# Fitting a Small Helical Binder to Alkylmercury Lyase

## The surface and the starting design

The surface covered by the binder was built mostly from helices of the target, with a few loop residues at its edges. It mixed exposed aromatic and small nonpolar side chains with charged ones, so a binder had to offer both greasy contacts and well-placed charges. The target was alkylmercury lyase from Chloroflexota, a member of an enzyme family that breaks carbon–mercury bonds. The binder was a minibinder, a single small protein chain. Every structure and every binding outcome described here was computed by a predictive model, not measured at the bench.

Target sequence: MNDTLLWQTRTFVYSHFADTTHPPSVDETAAHFNITTNEASGLYKELHNRHAFFLEPETLTIRMANPFSGIPTDFKVHANGKTYFANCAWDMLGIPAALHCDAVIDAVCTESNETVKLEVKNGNIYALGGVPAAEDGDGSSLLVHFPLPFARWYDDLVFT

Starting binder sequence: NKIYEALDRALKRIRKLRKKAIKVEDEETRFQLLFAADDFEYELQKIARKNGYRLNKFGYLVPQ

Structure prediction before any mutation:
């Protein structure tokens, strides 16, 4: 198919998510590119078939475009005065990367019901009330014991 | 289990790339890196499923 327009559509979906916290509808995408609704639907279906994002089959609503979730999850990312939802713990860093901005990350560990807070500041990651962030030169931190699943995830972030 | 370890290591490398992407100022380059990481992770997930694994919500391989 037209790979340039597919790439532009994938980029627009992510930019729209970044600007609004929600995916664009087929109609919004059609208006953005000045194409028919039928053409925009075709672009969405092709991107779904390439696994760039996940569509609800009947409505063609974007349910998931990693790192963004189109529905609420336990993995919240606060940035630019907005709240985004990630699909998993690792996607919580994908959102600040897509936004290229500072963020506060709130997640709930369903095993312990404990909240884990992280801060992304100037491209560095800090635990808020937790284990220190990566050693990329900015070591101000508090020591807190993470719940076990998040502790492993945090160690992988810091020491990889 | 060697297959588990290989998949886990590859997934960790993808996630390290995402962490580094936070610092990339050029939007087009940043999105290219993020899209490539997502596409490769999807392929790794297919291999994981063929070998009896899936990703949990924390992004770790667990038995299916």
């Amino acid at each position: 198919m037209n790979d340039t327009l597919l790439w532009q559509t994938r980029t627009f979906v992510y930019s729209h998510f970044a600007d609004t916290t929600h995916p664009p509808s087929v109609d919004e995408t059609a208006a953005h590119f000045n194409i028919t609704t039928n053409e925009a639907s075709g672009l969405y279906k092709e991107l779904h078939n390439r696994h760039a994002f996940f569509l609800e089959p009947e409505t063609l609503t974007i349910r998931m475009a990693n790192p963004f979730s189109g529905i609420p999850t336990d993995f919240k990312v606060h940035a630019n005065g907005k709240t985004y939802f990630a699909n998993c713990a690792w996607d919580m860093l994908g959102i600040p990367a897509a936004l290229h901005c500072d963020a506060v990350i709130d997640a709930v560990c369903t095993e312990s019901n404990e909240t884990v807070k992280l801060e992304v500041k100037n491209g560095n990651i800090y635990a808020l009330g937790g284990v220190p962030a990566a050693e990329d030169g900015d070591g101000s931190s508090l020591l807190v014991h993470f719940p076990l699943p998040f502790a492993r995830w945090y160690d992988d972030l810091v020491f990889t | 289990n060697k297959i588990y370890e290989a998949l886990d290591r590859a997934l960790k490398r993808i996630r390290k790339l995402r962490k580094k992407a936070i610092k990339v100022e050029d939007e087009e380059t940043r999105f290219q890196l993020l899209f490539a990481a997502d596409d490769f992770e999807y392929e790794l997930q297919k291999i994981a499923r063929k070998n009896g694994y899936r990703l949990n919500k924390f992004g770790y391989l667990v038995p299916q």

Three regions of the target matter most in what follows. The first helical patch included Arg10, Thr11, Tyr14, Ser15 and Asp19. The second ran from Ala89 and Trp90 to Ala97, Ala98 and the nearby loop residue His100. The third included Pro149, Phe150, Arg152, Trp153 and Asp156.

In the starting model, the binder's second helix lay against the first patch. Its Phe31 and Phe35 packed there, and its Asp39 formed a salt bridge with the target's Arg10. Binder Arg30 reached the second patch, while binder Phe58 and Tyr60, near the end of the chain, met the third. The starting design served as the first template.

## 1. Phe31Met/Phe35Leu

Mutant: Phe31Met/Phe35Leu; predicted classification: strongly affinity-reducing. Both positions were on the binder's second helix. In the template, Phe31 packed on the target's Thr11, Tyr14 and Ala98, and Phe35 packed on its Arg10, Thr11 and Tyr14. With Met31 and Leu35 in place, the model no longer settled on a reliable placement for the binder, so no new contacts could be read. Both replacements were nonpolar but not aromatic, which suggests that greasiness alone was not enough here. The pair was tested together, so the loss could not be assigned to either residue. The template stayed unchanged.

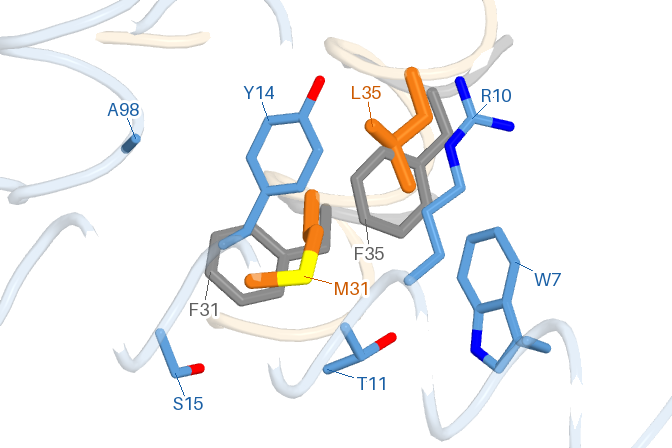
Close-up of Phe31Met/Phe35Leu, with the old side chains in gray, the new ones in orange, and the target's Trp7, Arg10, Thr11, Tyr14, Ser15 and Ala98 in blue. The close-ups each come from a single predicted structure, whose polar contacts are dashed; the text follows the consensus of the predictions, so the two can differ.

## 2. Lys16Arg

When Lys16Arg was put into the binder, affinity for the target was predicted to hold at about the same level. Lys16 was on the first helix, where it only grazed the target's Thr160. Arg16 made no lasting contact at all. The substitution kept the positive charge and gave up almost nothing, which probably accounts for the flat result. The starting design remained the template.

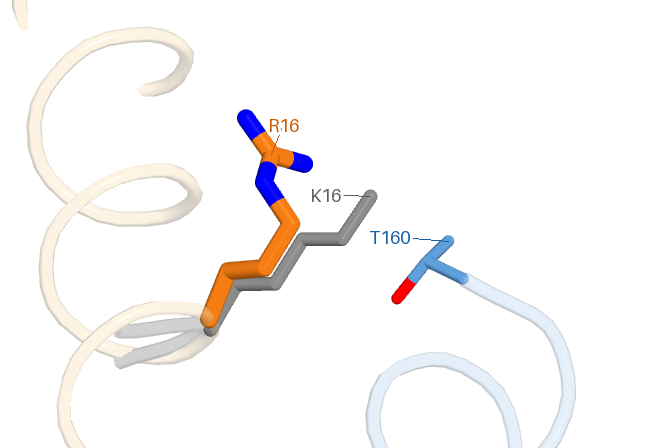
Close-up of Lys16Arg beside the target's Thr160.

## 3. Lys57Gly

Introducing Lys57Gly into the binder was predicted to raise its affinity for the target, by a plain margin. Lys57 was in a loop, where it packed on the target's Phe75 and hydrogen-bonded to Thr110, while its backbone paired with that of Ala89. Gly57 had no side chain to make such contacts, but its backbone formed a hydrogen bond to the target's Trp90.

The binder also shifted. Its Glu28 now packed on the target's Thr11, and its Arg30 packed on Ala98 and hydrogen-bonded to His100. Binder Arg15 lost its packing on Trp90, Lys19 lost Ile125, and Lys12 moved away from the like-charged Arg152. One inference is that removing a long side chain let the binder settle differently, to its overall benefit. Gly57 was carried forward into the new template.

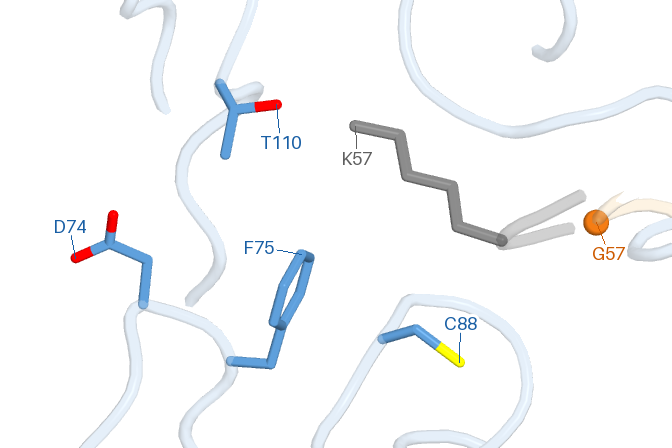
Close-up of Lys57Gly with the target's Asp74, Phe75, Cys88 and Thr110.

## 4. Gln32His/Phe35Leu

There was reason to expect, from the prediction, that Gln32His/Phe35Leu would make binding to the target much weaker. In the template, Gln32 packed on the target's Trp7 and hydrogen-bonded to Thr11. Phe35, one helical turn further on, packed on Trp7, Arg10, Thr11 and Tyr14. The model gave no dependable placement for the double mutant, so the fate of those contacts was unknown. Loss of the aromatic ring at position 35 may have contributed, since leucine offers a smaller, non-aromatic surface. His32 changed at the same time, however, and its share could not be separated. The Gly57 template was kept.

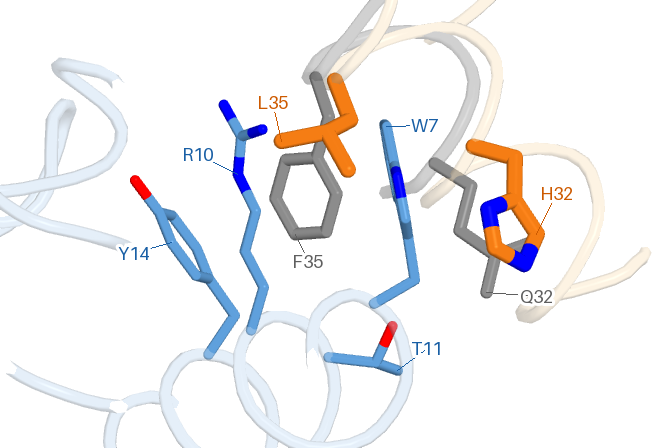
Close-up of Gln32His/Phe35Leu, laid onto the earlier design's pose, with the target's Trp7, Arg10, Thr11 and Tyr14.

## 5. Tyr60Arg

Consider Tyr60Arg, which was predicted to leave binding about as it was. Tyr60 was on the binder's second strand. It had touched the target's third patch in the starting model, but in the current template it held no steady contact. Arg60 did little more, coming only marginally within reach of the target's Pro149. With so little contact on either side of the change, a neutral outcome was unsurprising. The template did not change.

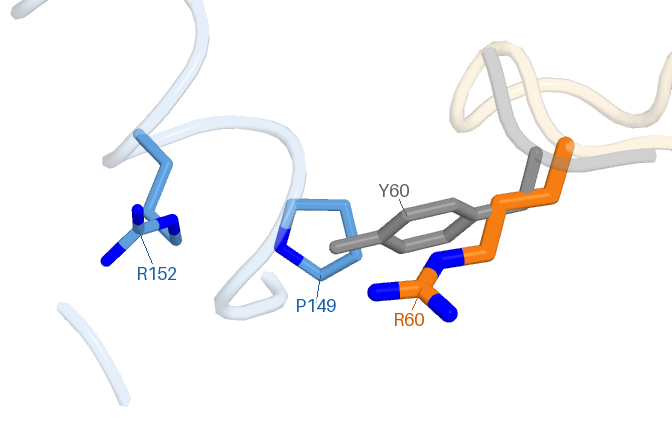
Close-up of Tyr60Arg near the target's Pro149 and Arg152.

## 6. Glu27Val/Arg30Asp

Mutant: Glu27Val/Arg30Asp; predicted classification: affinity-reducing, by a large margin. Both residues were on the second helix. Glu27 made only slight contact with the target's Ser15 and Leu99. Arg30 was busier: its side chain hydrogen-bonded to the backbone of Ala98 and to His100, and packed on both residues. The model could not place the double mutant with confidence. Aspartate is shorter than arginine and carries the opposite charge, so it was probably a poor stand-in at position 30. Val27 may also have played a part. The template was retained.

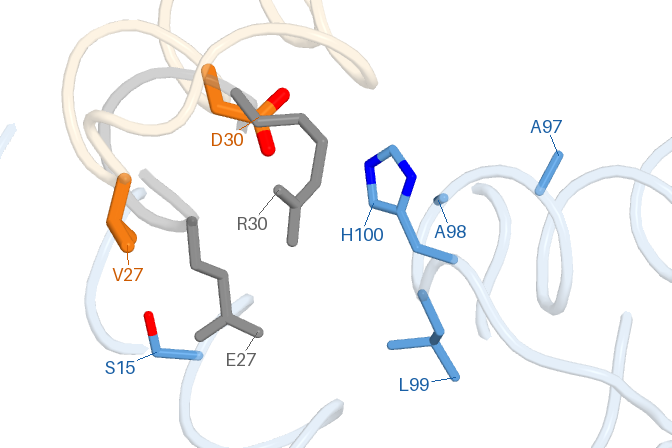
Close-up of Glu27Val/Arg30Asp with the target's Ser15, Ala97, Ala98, Leu99 and His100.

## 7. Glu25Asn

When Glu25Asn was put into the binder, affinity for the target was predicted to fall, plainly but not drastically. Glu25 was in the loop between the helices, just touching the target's His100. Asn25 formed a hydrogen bond to that same histidine, which looked like a local improvement.

The whole binder shifted, though. Its Asp8 gained a salt bridge with the target's Arg152, Arg15 packed on Trp90, and Lys19 bonded to the backbone of Leu157. In exchange, Arg30 lost its bond to the Ala98 backbone and its packing there, and Glu28 left Thr11. The losses around Arg30 may have outweighed the gains. Glu25 therefore stayed in the template.

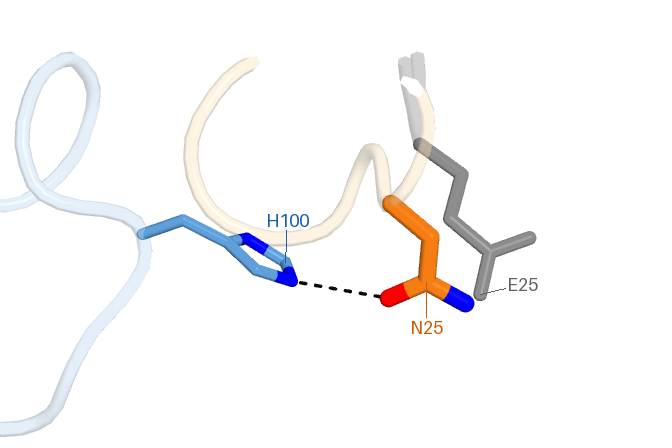
Close-up of Glu25Asn with the target's His100.

## 8. Ile22Ala

Introducing Ile22Ala into the binder was predicted to raise its affinity for the target, again by a plain margin. Ile22, near the end of the first helix, packed on the target's Ala97, and its backbone hydrogen-bonded to His100. The smaller Ala22 kept both interactions.

Elsewhere the changes were mixed. Binder Glu25 packed on His100, and Glu27 gained a hydrogen bond to Ser15 but came close to the like-charged Asp19. Contacts from Glu28 to Thr11, Arg30 to His100 and Phe31 to Leu99 were lost. These contacts do not explain the improvement, although they show that the larger side chain was not needed. Ala22 joined Gly57 in the new template.

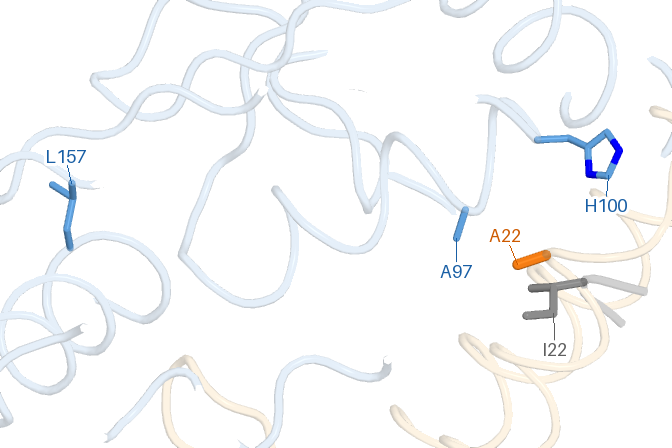
Close-up of Ile22Ala with the target's Ala97, His100 and Leu157.

## 9. Arg30His/Phe35Thr

There was reason to expect, from the prediction, that Arg30His/Phe35Thr would make binding to the target much weaker. Arg30 still hydrogen-bonded to the backbone of the target's Ala98 and packed on Ala98 and His100. Phe35 still packed on Arg10, Thr11 and Tyr14. No trustworthy placement emerged once both were replaced. Threonine is smaller and more polar than phenylalanine, so it probably suited the greasy contact poorly. His30 changed alongside it, which left the two effects entangled. The template remained the Gly57/Ala22 design.

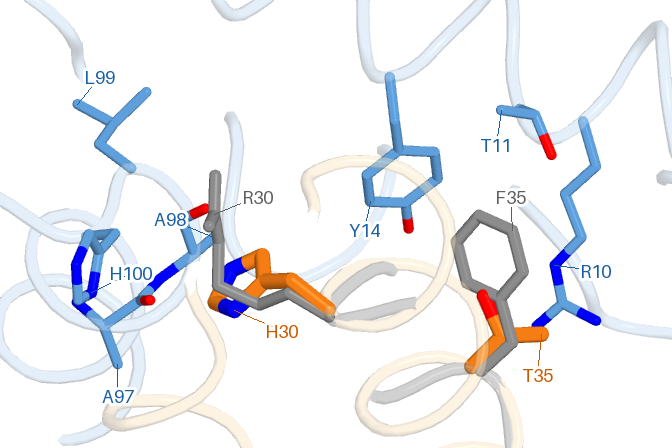
Close-up of Arg30His/Phe35Thr, laid onto the earlier design's pose, with the target's Arg10, Thr11, Tyr14, Ala97, Ala98, Leu99 and His100.

## 10. Phe31Thr/Gln32Tyr

Consider Phe31Thr/Gln32Tyr, which was predicted to worsen binding severely. Phe31 packed on the target's Tyr14, Ser15 and Ala98, while its neighbor Gln32 packed on Trp7. The substitutions removed an aromatic ring from one position and added one at the next. The model found no pose it could support. An aromatic side chain at position 32 evidently did not make up for whatever was lost at 31, but the pair does not show which change did more harm. Neither was carried forward.

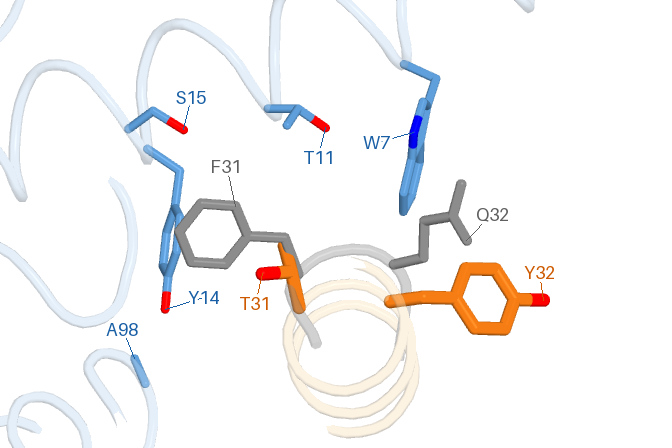
Close-up of Phe31Thr/Gln32Tyr with the target's Trp7, Thr11, Tyr14, Ser15 and Ala98.

## 11. Arg54Lys/Phe58Gln

Mutant: Arg54Lys/Phe58Gln; predicted classification: affinity-neutral. Arg54, on the first strand, formed a salt bridge with the target's Asp155, and Lys54 lost it despite having the same charge. Phe58, in a loop, packed on Ala89, Leu143, Phe146 and Ala151, whereas Gln58 kept only Leu143.

As the binder shifted, its Phe35 packed on Trp7, its Arg49 packed on Phe159, and the backbone of Gly57 hydrogen-bonded to Trp90. These gains may have offset the local losses. The template kept Arg54 and Phe58.

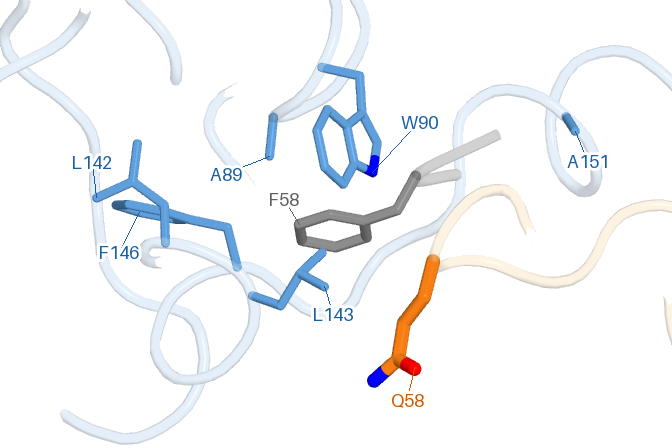
Close-up of Phe58Gln with the target's Ala89, Trp90, Leu142, Leu143, Phe146 and Ala151.

## 12. Glu27Arg/Asp38Leu

When Glu27Arg/Asp38Leu was put into the binder, affinity for the target was predicted to rise by a plain margin. Glu27 had hydrogen-bonded to the target's Ser15 while lying close to Asp19, which is also negative. Arg27 packed on Ser15 and formed a salt bridge with Asp19. Further along the same helix, Asp38 had only brushed Arg10, Tyr14 and Asn66, and Leu38 packed on Asn66.

Binder Leu34 moved its packing from Ala98 to Tyr14, Tyr60 packed on Trp153, and Gly57 regained its backbone pairing with Ala89. Glu25 lost its packing on His100. Turning a repulsion into an attraction at Asp19 probably helped, but Leu38 arrived in the same step. Both substitutions were carried forward.

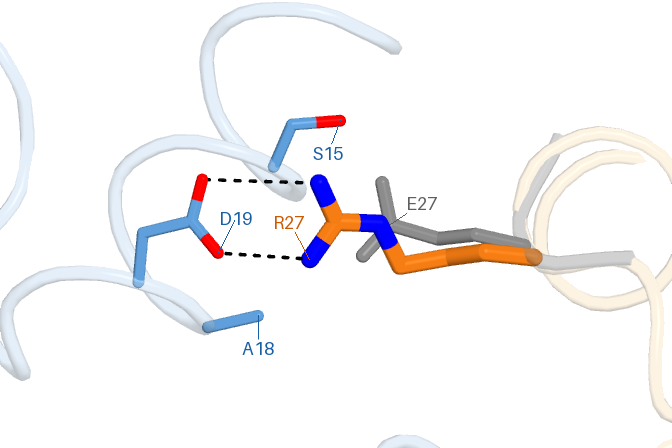
Close-up of Glu27Arg with the target's Ser15, Ala18 and Asp19.

## 13. Tyr60Arg

Introducing Tyr60Arg into the binder was predicted to keep its affinity for the target about level. This was the substitution of trial 5, now in a template where Tyr60 was engaged: it packed on the target's Trp153 and Asp156 and hydrogen-bonded to Asp156. Arg60 formed a salt bridge with Asp156 but came near the like-charged Arg152. The new attraction and repulsion may roughly have cancelled. Binder Glu25 also packed on His100, and Gln32 on Trp7. Tyr60 stayed in the template.

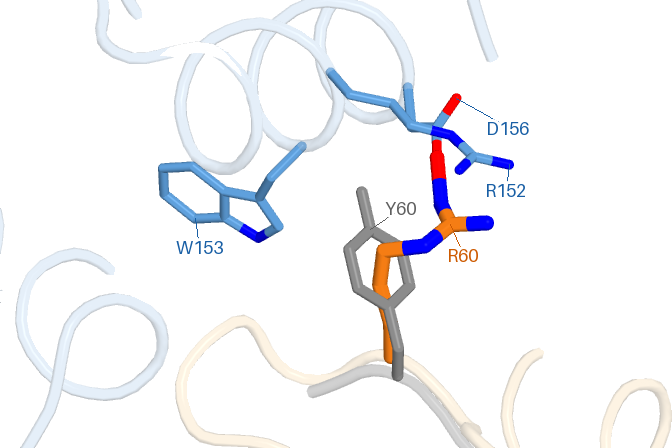
Close-up of Tyr60Arg with the target's Arg152, Trp153 and Asp156.

## 14. Arg18Lys/Asp39Val

There was reason to expect, from the prediction, that Arg18Lys/Asp39Val would make binding to the target far weaker. Arg18, on the first helix, lay at the margin of contact with the target's Pro67, Trp90 and Gly94. Asp39, on the second, held the salt bridge with Arg10. The double mutant had no well-supported placement. Valine has no charge with which to answer Arg10, so its loss is a likely contributor. Lys18 kept its charge, but its effect was not tested alone. The template was unchanged.

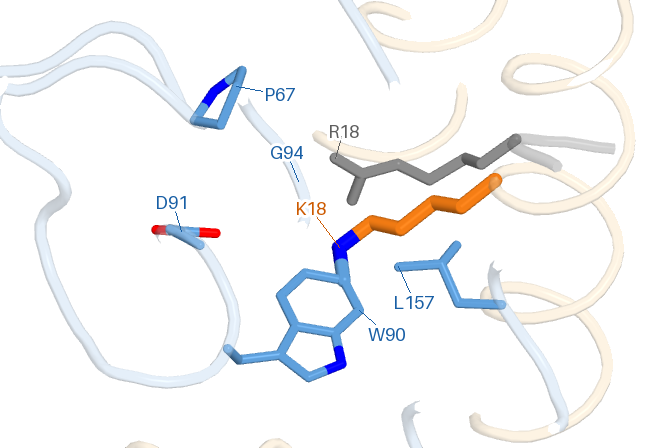
Close-up of Arg18Lys with the target's Pro67, Trp90, Asp91, Gly94 and Leu157.

## 15. Gln64Ala

Consider Gln64Ala, which was predicted to leave binding essentially alone. Gln64 was the last residue of the binder and had no steady contact with the target; neither did Ala64. Binder Glu25 packed on the target's His100 in the new model, without a noticeable benefit. A position this far from the interface probably had little to contribute. Gln64 was kept.

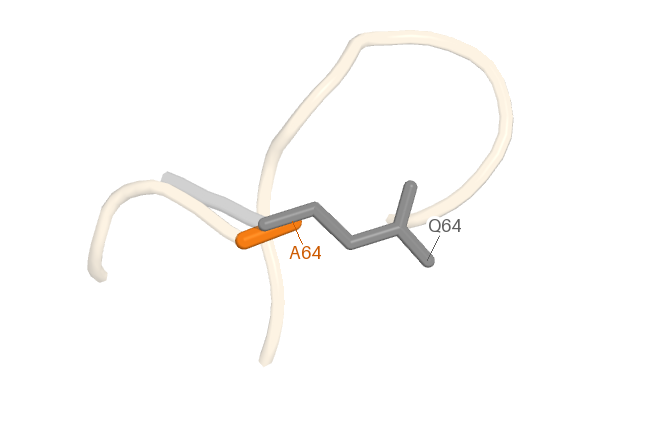
Close-up of Gln64Ala, with no target residue close enough to be drawn.

## 16. Glu25Ser/Leu38Thr

Mutant: Glu25Ser/Leu38Thr; predicted classification: affinity-reducing, by a plain margin. Ser25 touched the target's His100 as lightly as Glu25 had. Leu38 had packed on Asn66, but Thr38 lost that packing and only skimmed Arg10.

Binder Gln32 gained a hydrogen bond to Thr11, while Leu34 moved from Tyr14 back to Ala98. The smaller, more polar Thr38 may have weakened this edge of the interface, though the paired change at 25 prevents a firm assignment. The template kept Glu25 and Leu38.

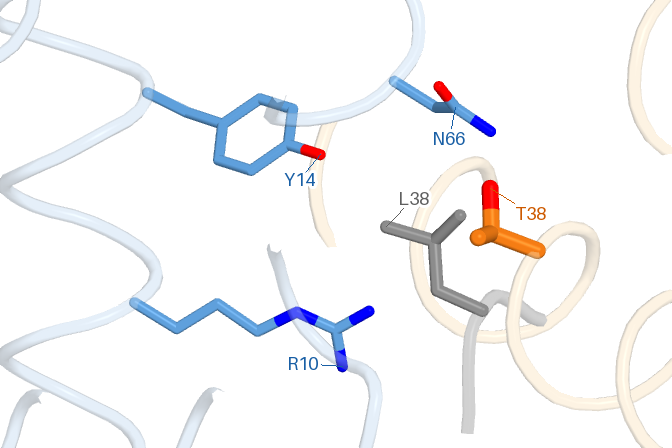
Close-up of Leu38Thr with the target's Arg10, Tyr14 and Asn66.

## 17. Asp26Glu

When Asp26Glu was put into the binder, affinity for the target was predicted to hold. Asp26 was in the loop between the helices and made no steady contact with the target, and Glu26 made none either. The charge was unchanged, so little difference was to be expected. Glu25 packed on His100 and Gln32 on Trp7, again without a clear effect on the outcome. Asp26 remained.

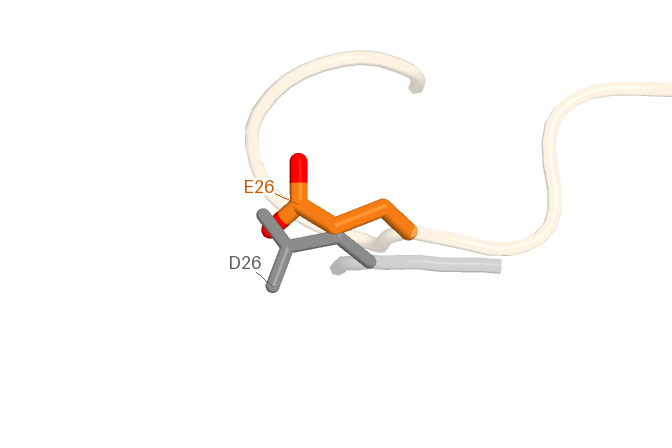
Close-up of Asp26Glu, with no target residue close enough to be drawn.

## The final design

The best design overall was the template established in trial 12. It carried Ile22Ala, Glu27Arg, Asp38Leu and Lys57Gly, and was predicted to bind far better than the starting design, with a confidently modelled interface.

Final binder sequence: NKIYEALDRALKRIRKLRKKAAKVEDRETRFQLLFAALDFEYELQKIARKNGYRLNGFGYLVPQ

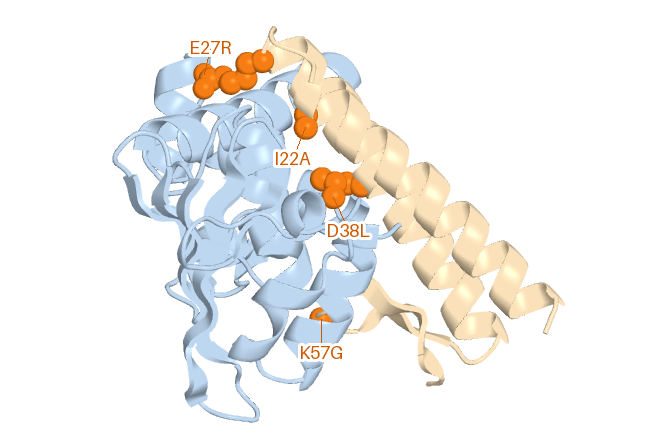
The whole final complex, with the target in pale blue, the binder in pale orange, and the side chains that differ from the start as orange spheres.

## What this target wants from a binder

The predictions favor a second binder helix that carries most of the interface. Against the target's Arg10, Thr11 and Tyr14, they favor phenylalanine at binder positions 31 and 35. Every variant lacking one of these rings fared far worse, although each also carried another change. Binder Asp39 is best kept as a negative partner for Arg10, and Arg30 as a long, positive side chain reaching Ala98 and His100; the evidence for both again comes from paired substitutions.

At position 27, a positive charge facing the target's Asp19 is favored over a negative one. Leucine at 38 suits the edge near Asn66, with the same caution about pairing. Alanine is enough at 22, and glycine is preferred to lysine at 57; both were tested alone.

Other positions look more forgiving. Tyr60 accepted arginine in two templates, and changes at 16, 26 and 64 had little predicted effect. Position 58 tolerated glutamine when 54 changed too. Position 25 deserves care, because asparagine there gained a hydrogen bond and still lowered predicted affinity. The predictions advise against trading away the aromatic pair, placing like charges together, or judging a substitution by one new contact while the rest of the binder shifts.